# Tuning a nanobody against a MOSC domain-containing protein

The target is a MOSC domain-containing protein from Campylobacterales.

Target sequence, possibly one domain of the protein: MKIANVLYVKVGIVTSTKLENSKRKELVSGIKKYPVSKAYLTKTGFIDDFQADLAHHGGENKALFLFSQLTFQKINSHFNNIFDMTNMAYFGENLILSDICEKDICIGDVLKIGETKVQITQPRQPCWKLSVNTNQKEMTKFIFDSGFTGFYAKVLKEGEISQNDEVILEKRTNPNLTIEKLNQLIAFPISDESLVLEALNCKDLGKPFLESLAKKYKLKEKDEQFLSYHE

Starting nanobody, numbered sequentially like the target: QVQLVESGGGLVQPGGSLRLSCAASGSIFIFDVMGWYRQAPGEQRESVASMTRYGMTAYADSVKGRFTISRDNAKNTVALQMNSLKPEDTAVYYCHALNWYGDSAIQYWGQGTQVTVSS

Predicted structure:
């Protein structure tokens, strides 16, 4: 079933960013990803997408970073429309997709995109470099607290992805574990115990996200404050 | 220091509405999460609705479509609009707030407000 189109394909080159008044005095290198008409996707990412970007250093489970046009627009609206999705990848995205967002994609979904097949592994976990790359102090916190994260995939079949390619959902094995739900669980880990346990037992879920969720879920063990306060 | 104070509970007929409010005092910071939990006699406390600073929400399945959470970060308040109330919604409702420190948190709780739905 077709669920989206690839609006933009973005691949990176290494750039250097100088941090002003940072306690880290060294030059921070990163990848600035730019639009291309097509690119070849390998098990480790796009062949032209070299380098020190956090997305690429996450291994095969983070080989491809997908972002929604709808999510981009929501972030842009909050920040007074200063971001242009036709430009470099402000959020590190390799693909911008039409029609779908975090509520429409599940962990373990197998997508056919151009010549490739990919499998959704986890939400993006925002880090401090988001705020640097966007020149917005609150960006990292905003992305975490809004759930406007984008999502990663691993590569099942290598091949070419082109602008305007169709995105076809071929398999869904975890219909309850949308990217949106995982973003909710990491923010509210004690709000839905059965879904947290389903996520923690999901073999398709990327290990870094699973480990973070497991740690936050243990807040239930620290609920002694509630009992002390009300007894 | 930090104190969460609920208001708006009471007795209502099935199908009715109530609005719970909670204000934080003694806090100089905006909470990462604010929300509502409830506990009926003899049952475990359950999450009802939660909201992050920037508007992500989570609702219990039993209240989806009927309850709406909102917050005002400038006033450090959270509210729960409860529509189409059922006898099963009868419980003590607790205001909850949380700040993250990595994968750990500091939680704050209100004293609770009784909501009773009876015919």
């Amino acid at each position: 079933m077709k669920i989206a189109n690839v609006l933009y394909v973005k691949v990176g080159i290494v750039t250097s960013t100088k941090l002003e008044n940072s306690k880290r005095k060294e030059l921070v290198s990163g990848i600035k990803k730019y639009p291309v008409s097509k690119a070849y996707l390998t098990k480790t990412g796009f062949i032209d997408d070299f380098q020190a970007d956090l997305a690429h250093h996450g291994g095969e489970n983070k080989a491809l970073f997908l972002f929604s046009q709808l999510t981009f627009q929501k972030i842009n609206s909050h920040f007074n429309n200063i971001f242009d999705m036709t430009n470099m990848a402000y959020f590190g995205e390799n693909l911008i997709l039409s029609d779908i967002c975090e509520k429409d994609i599940c962990i373990g979904d197998v997508l056919k995109i151009g010549e490739t097949k990919v499998q959704i592994t986890q939400p993006r976990q925002p880090c401090w470099k988001l705020s640097v790359n966007t020149n917005q102090k609150e960006m990292t916190k905003f992305i975490f607290d809004s759930g406007f994260t984008g999502f990663y995939a691993k590569v099942l079949k290598e091949g070419e992805i082109s602008q305007n390619d169709e995105v076809i959902l071929e398999k869904r094995t975890n219909p309850n574990l949308t990217i949106e739900k995982l973003n909710q669980l990491i923010a509210f880990p004690i709000s839905d115990e059965s879904l947290v346990l389903e996520a923690l037992n999901c073999k398709d879920l990327g290990k870094p996200f699973l480990e973070s969720l497991a740690k936050k879920y243990k807040l239930k063990e620290k609920d002694e404050q509630f009992l002390s306060y009300h007894e | 220091q930090v104190q969460l104070v609920e208001s708006g509970g009471g007795l209502v007929q099935p199908g009715g509405s109530l609005r719970l409010s909670c204000a934080a005092s003694g806090s100089i910071f905006i909470f990462d999460v604010m929300g509502w939990y409830r506990q009926a006699p003899g049952e475990q406390r359950e999450s009802v609705a939660s909201m992050t600073r920037y508007g992500m929400t989570a609702y219990a399945d039993s209240v989806k479509g009927r309850f709406t959470i909102s917050r005002d970060n400038a006033k450090n308040t959270v509210a729960l609009q409860m529509n189409s109330l059922k006898p099963e919604d009868t419980a003590v409702y607790y205001c909850h707030a949380l700040n993250w420190y990595g994968d750990s948190a500091i939680q704050y709780w209100g004293q609770g407000t009784q909501v009773t739905v009876s015919s």

All structures and binding effects here are computed, and it would take experiments to confirm them.

## 1. What does a tyrosine do at position 58?

The first substitution is Ala58Tyr, in the binder's CDR2 loop, where alanine rests against the target's Phe188.

It is predicted to be helpful and becomes the baseline. Tyr58 keeps Phe188, reaches the target's Ser191 and Asp192, and hydrogen-bonds to the Ser191 backbone. The binder's Ser47 also gains a bond to Ser191. Tyrosine probably suits this spot because it offers a ring to the phenylalanine and a hydroxyl to the polar residues beyond.

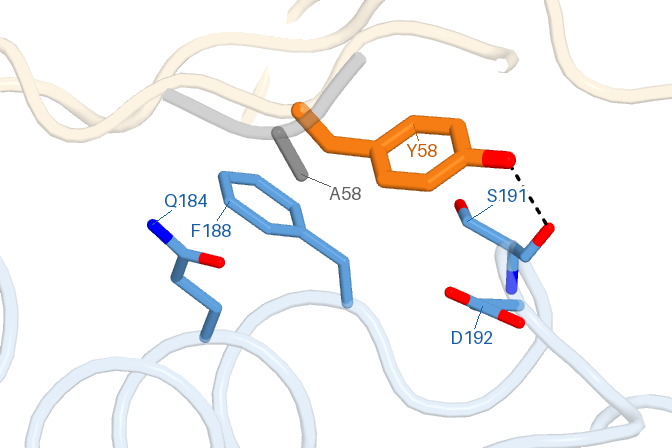
Ala58Tyr, with the old side chain in gray, the new one in orange, and target residues Gln184, Phe188, Ser191 and Asp192 in blue. In every panel, a dashed line is a polar contact in that particular model; the text follows the consensus of the predictions, so the two can differ.

## 2. How do Ser50Pro and Arg53Tyr fare together?

Both are in CDR2. Ser50 touches the target's Phe188, while Arg53 puts its positive charge near the target's Lys141, also positive.

The pair is predicted to be very helpful, and both join the baseline. Pro50 stays on Phe188, and Tyr53 lies against Lys141. The backbones of Tyr53 and its neighbor Tyr54 now hydrogen-bond to the target's Asp145. The binder's Tyr58 trades its Ser191 bond for one to Asp192, and its Arg45 loses a salt bridge to the target's Asp223. Relief of charge repulsion and a stiffer loop are both plausible explanations, but this step cannot separate them.

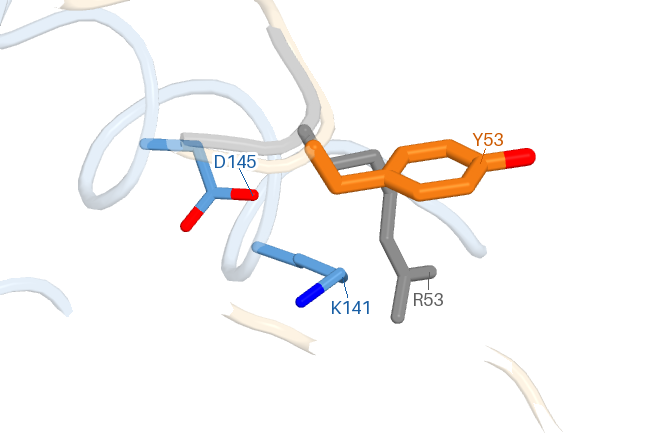
Arg53Tyr beside the target's Lys141 and Asp145.

## 3. What happens with Tyr54Trp and Ala105His?

The binder's Tyr54 nestles among target residues His78, Glu138, Lys141, Phe142 and Asp145, hydrogen-bonding to Glu138 and Asp145. Ala105, in CDR3, touches the target's Leu219.

Together they are predicted to be very harmful, so the baseline stands. Trp54 keeps most of those neighbors but loses both bonds, and the binder's Tyr53 loses its bond to Asp145. His105 gains one to the target's Asp223. The missing tyrosine hydroxyl may matter, though either substitution could be responsible.

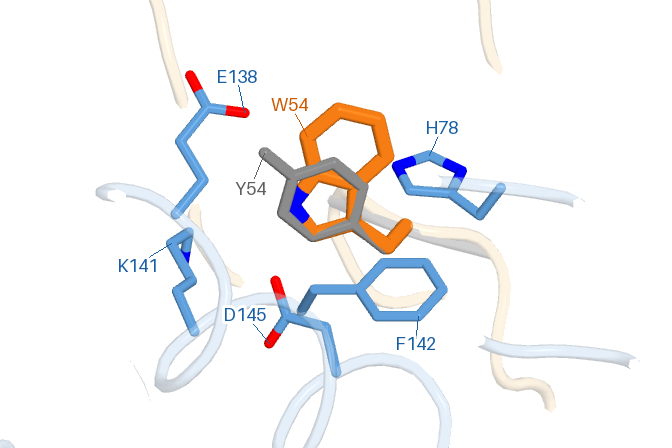
Tyr54Trp among the target's His78, Glu138, Lys141, Phe142 and Asp145.

## 4. How does phenylalanine compare with proline at position 50?

Pro50Phe puts an aromatic ring where the binder's proline meets the target's Phe188.

The prediction is that this is very harmful, and proline stays. Phe50 still touches Phe188, but the binder's Tyr58 lets go of the target's Gln184 and its Asp192 bond, bonding to the Ser191 backbone instead. The binder's Ser47 also switches partners, and the Arg45 salt bridge returns. The larger ring probably crowds its neighbors, and proline's restraint on the backbone is gone.

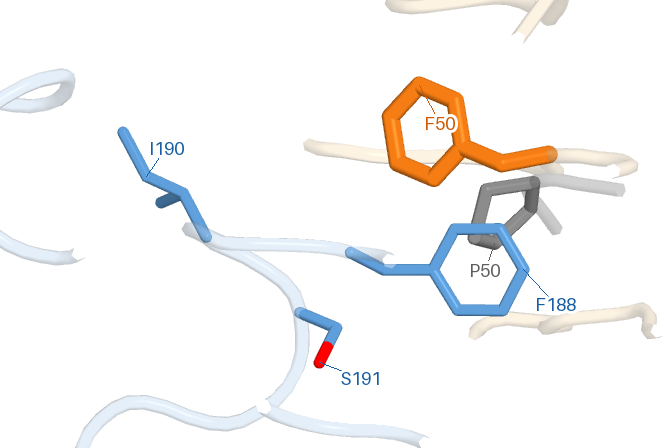
Pro50Phe near the target's Phe188, Ile190 and Ser191.

## 5. What do Met56Leu and Asp103Ser change?

Met56, in CDR2, stretches across target residues Asp145, Ser146, Asn183, Gln184 and Phe188, with a backbone-to-backbone bond to Asp145. Asp103, in CDR3, hydrogen-bonds to the target's Ser212 and lies against Lys215 and Lys216.

This combination is predicted to be harmful and is set aside. Leu56 keeps the backbone bond but no longer packs against Asp145 or Asn183, and Ser103 retains only Lys215. The cost could come from leucine's shorter reach, the loss of a negative charge beside two lysines, or both.

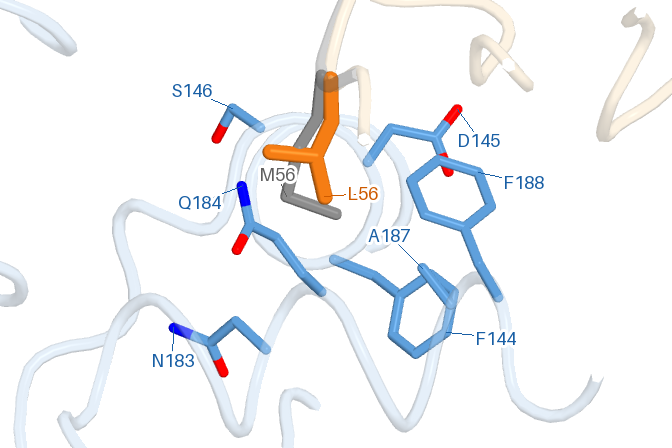
Met56Leu with the target's Asp145, Ser146, Asn183, Gln184 and Phe188.

## 6. What follows from reversing the charge at position 32?

Asp32Arg alters a CDR1 residue that forms a salt bridge with the target's Lys141.

The reversal is predicted to be very harmful, and aspartate remains. Arg32 finds a salt bridge of its own with the target's Asp145, but the binder's Tyr53 and Tyr54 both lose their backbone bonds to that residue, and Tyr53 leaves Lys141. Arginine seems to compete with CDR2 for Asp145, so the new ion pair disrupts more than it adds.

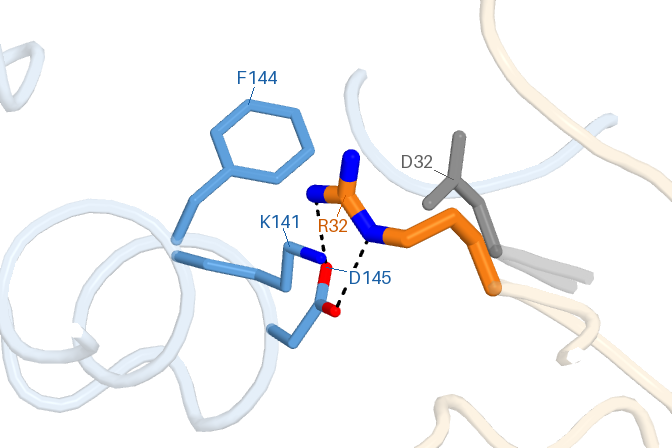
Asp32Arg near the target's Lys141, Phe144 and Asp145.

## 7. Can phenylalanine stand in for Trp100?

Trp100Phe shrinks a CDR3 side chain that rests on the target's Ala187, Pro189, Lys216 and Leu219.

This one is predicted to be very harmful, and the baseline keeps tryptophan. The variant has no reliably modelled binding position, so its contacts cannot be read. A single ring may be too small to span a patch running from the target's Pro189 loop to its Leu219 helix.

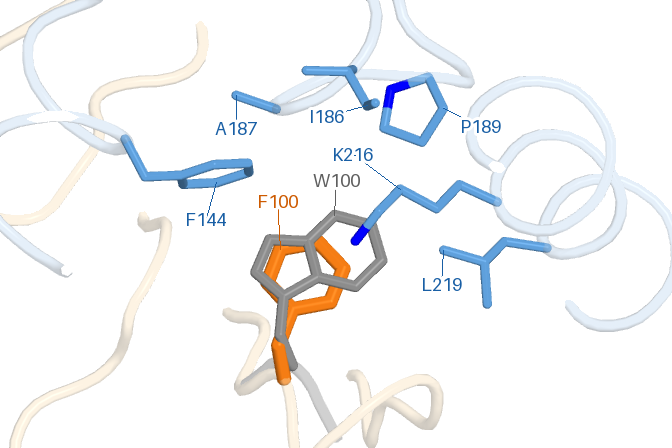
Trp100Phe laid onto the baseline pose, with the target's Ala187, Pro189, Lys216 and Leu219.

## 8. How does isoleucine do in place of Thr52?

In CDR2, Thr52 sits against the target's Asp145 and Phe188 and hydrogen-bonds to the Asp145 backbone. Thr52Ile keeps a branched shape but swaps the hydroxyl for an ethyl group.

The substitution is predicted to be very harmful and is dropped. Again, no convincing bound arrangement emerges. Isoleucine cannot make the side-chain hydrogen bond, and its extra bulk may not fit.

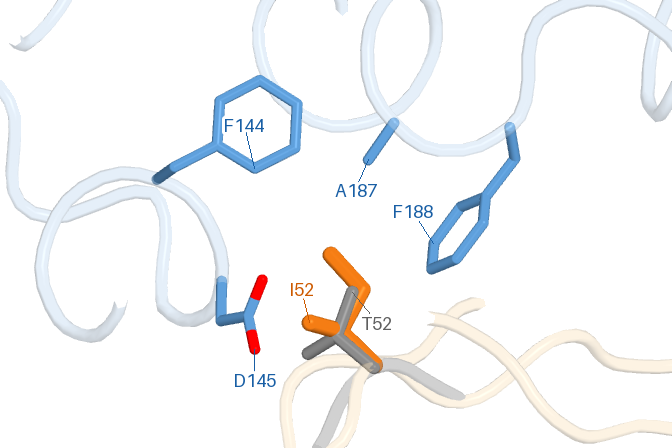
Thr52Ile overlaid on the baseline pose, beside the target's Asp145 and Phe188.

## 9. Does the side chain at position 51 matter?

Met51Ile exchanges one hydrophobic residue for another at a CDR2 position that only grazes the target's Phe188.

The exchange is predicted to be very harmful, so methionine stays. Ile51 is just as peripheral, and its own contacts do not explain the result. However, the binder's Tyr53 and Tyr54 lose their backbone bonds to the target's Asp145, suggesting that Met51 supports the loop's shape from behind.

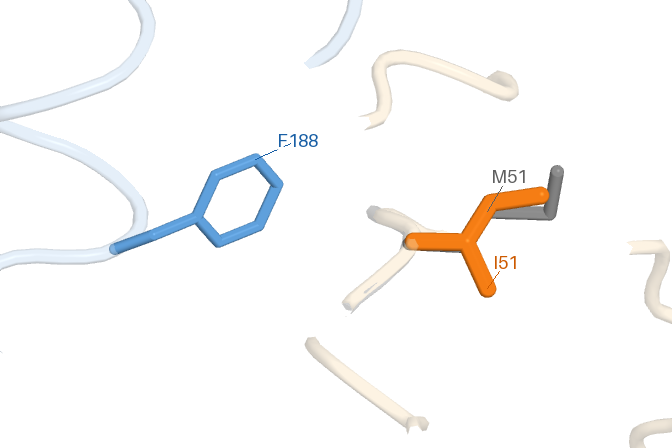
Met51Ile near the target's Phe188.

## 10. What about alanine at position 100?

Trp100Ala removes the binder's ring system from the target's Ala187, Pro189, Lys216 and Leu219.

Like phenylalanine, alanine is predicted to be very harmful here and is not kept. The complex cannot be modelled with confidence. Both results fit the idea that tryptophan's broad surface anchors CDR3.

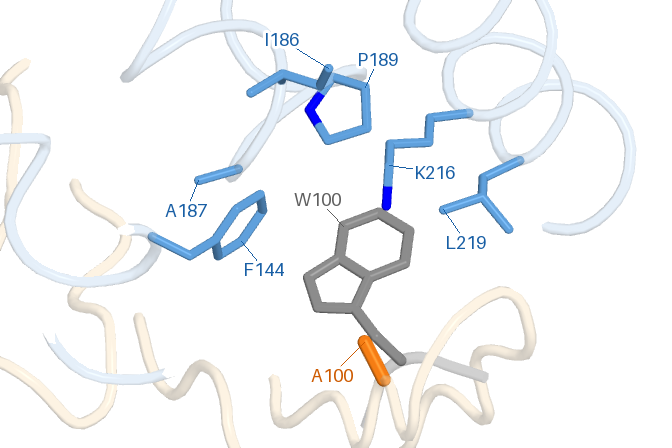
Trp100Ala placed on the baseline pose, with the target's Ala187, Pro189, Lys216 and Leu219.

## 11. Does position 53 need a ring?

Tyr53Gln replaces the binder residue that lies along the target's Lys141 and bonds to Asp145 through its backbone.

Glutamine is predicted to be harmless, performing about the same, and the baseline retains tyrosine. Gln53 preserves both interactions, although the binder's Tyr54 loses its backbone bond to Asp145. An uncharged side chain long enough to lie against the lysine appears sufficient.

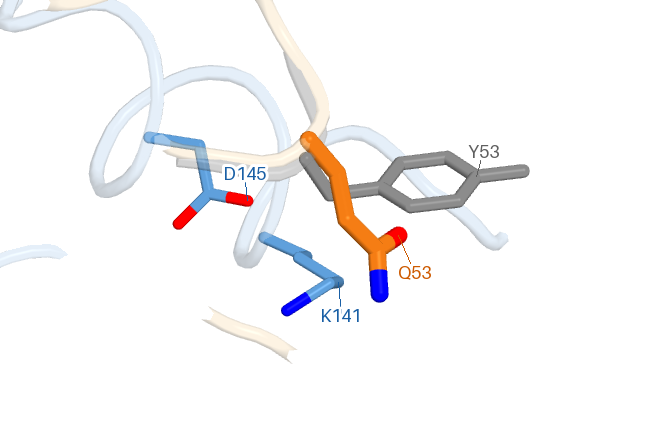
Tyr53Gln with the target's Lys141 and Asp145.

## 12. What comes of pairing Tyr53Ser with Trp100Tyr?

These substitutions touch separate patches. The binder's Tyr53 contacts the target's Lys141 and Asp145, while Trp100 covers Ala187, Pro189, Lys216 and Leu219.

The pairing is predicted to be very harmful, and neither is carried forward. The nanobody shifts on the target. Ser53 bonds to Asp145 but leaves Lys141, and the binder's Tyr54 loses its Asp145 bond. Tyr100 bonds to the Ala187 backbone but gives up Pro189. The earlier steps make losing tryptophan a likely cause, though serine may contribute.

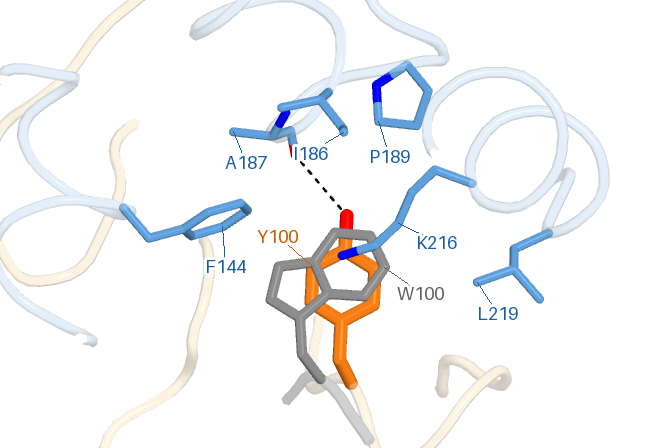
Trp100Tyr among the target's Ala187, Pro189, Lys216 and Leu219.

## 13. How do leucines at positions 50 and 102 behave?

This step combines Pro50Leu and Gly102Leu. The binder's Pro50 touches the target's Phe188, and Gly102, in CDR3, just brushes the target's Lys216.

The two leucines are predicted to be very harmful, leaving the baseline unchanged. Leu50 keeps Phe188, and the Leu102 backbone bonds to the target's Lys215. But the binder's framework loosens its hold, with Tyr37 leaving the target's Ile190 and Ser47 leaving Ser191. Crowding at position 50 would fit the phenylalanine result, although losing glycine's flexibility could also hurt.

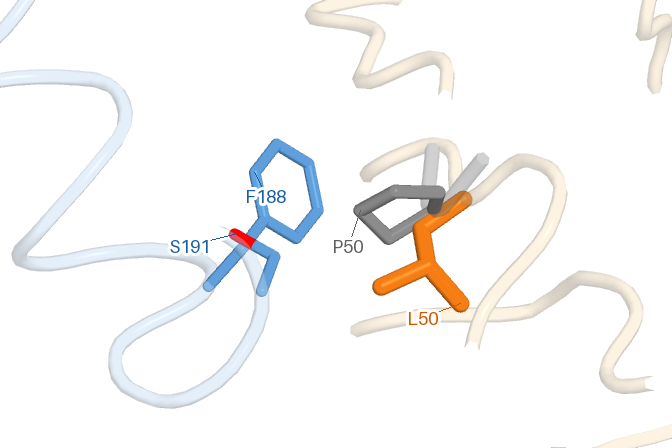
Pro50Leu beside the target's Phe188 and Ser191.

## 14. What is the effect of Tyr53Asp with Tyr58Asn?

Two CDR2 tyrosines become small polar residues. Tyr53 contacts the target's Lys141 and Asp145, while Tyr58 touches Lys181, Gln184, Phe188 and Asp192, hydrogen-bonding to the last.

The double substitution is predicted to be very harmful and is discarded, with no dependable pose to inspect. Asp53 might be repelled by Asp145, and Asn58 probably covers less surface, but their effects cannot be told apart.

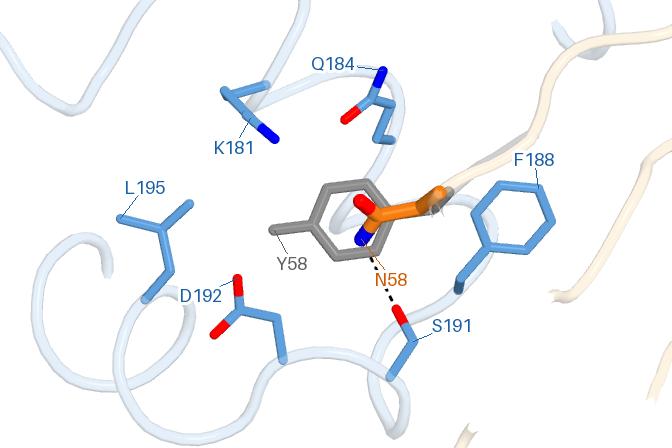
Tyr58Asn with the target's Lys181, Gln184, Phe188 and Asp192.

## 15. What does position 58 do without a side chain?

Tyr58Gly removes the binder side chain that meets the target's Lys181, Gln184, Phe188 and Asp192.

On its own, this is predicted to be harmful, and tyrosine stays. Gly58 only skims the target's Phe188 and Ser191. The binder's Ser47 loses its Ser191 bond, and Ala105 slips off the target's Leu219. As in the first step, tyrosine seems to supply contacts while helping to seat its neighbors.

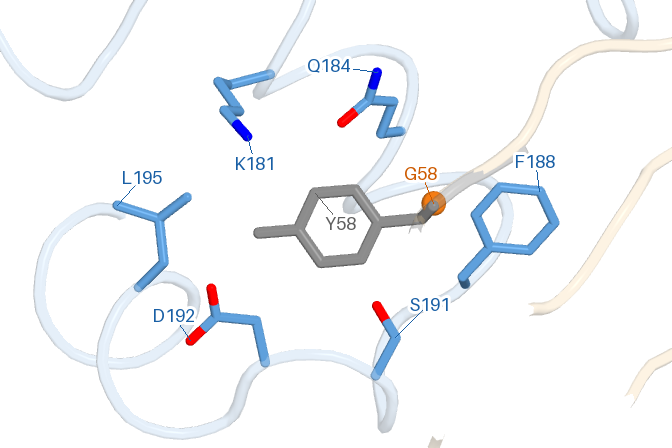
Tyr58Gly near the target's Lys181, Gln184, Phe188, Ser191 and Asp192.

## What this target wants from a binder

The best design is the baseline from step 2, carrying Ser50Pro, Arg53Tyr and Ala58Tyr. It is predicted to be a large improvement on the start, with a confidently modelled interface.

Final nanobody: QVQLVESGGGLVQPGGSLRLSCAASGSIFIFDVMGWYRQAPGEQRESVAPMTYYGMTYYADSVKGRFTISRDNAKNTVALQMNSLKPEDTAVYYCHALNWYGDSAIQYWGQGTQVTVSS

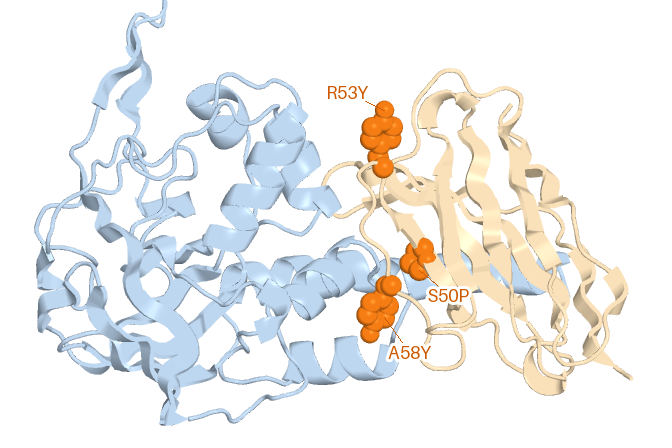
The final complex, with the target in pale blue, the binder in pale orange and the side chains that differ from the start as orange spheres.

The predictions favor a CDR2 loop that holds the target's Asp145 through hydrogen bonds and packs around its Phe188. On the binder, that means compact proline at 50, supporting methionine at 51, threonine's hydroxyl at 52, and tyrosine at 58 reaching toward the target's Asp192. Position 53 accepts uncharged tyrosine or glutamine. Outside CDR2, the predictions favor aspartate at 32 opposite the target's Lys141, and tryptophan at 100 spanning its Pro189 and Leu219. The binder's Tyr54, Met56 and Asp103 also look worth keeping, though each was changed only in a pair.

The predictions disfavor bulk at binder position 50, isoleucine at 51 or 52, arginine at 32, and smaller side chains at 58 or 100. Against this target, a new hydrogen bond or salt bridge is not expected to pay off if it unsettles the contacts around Asp145 and Phe188.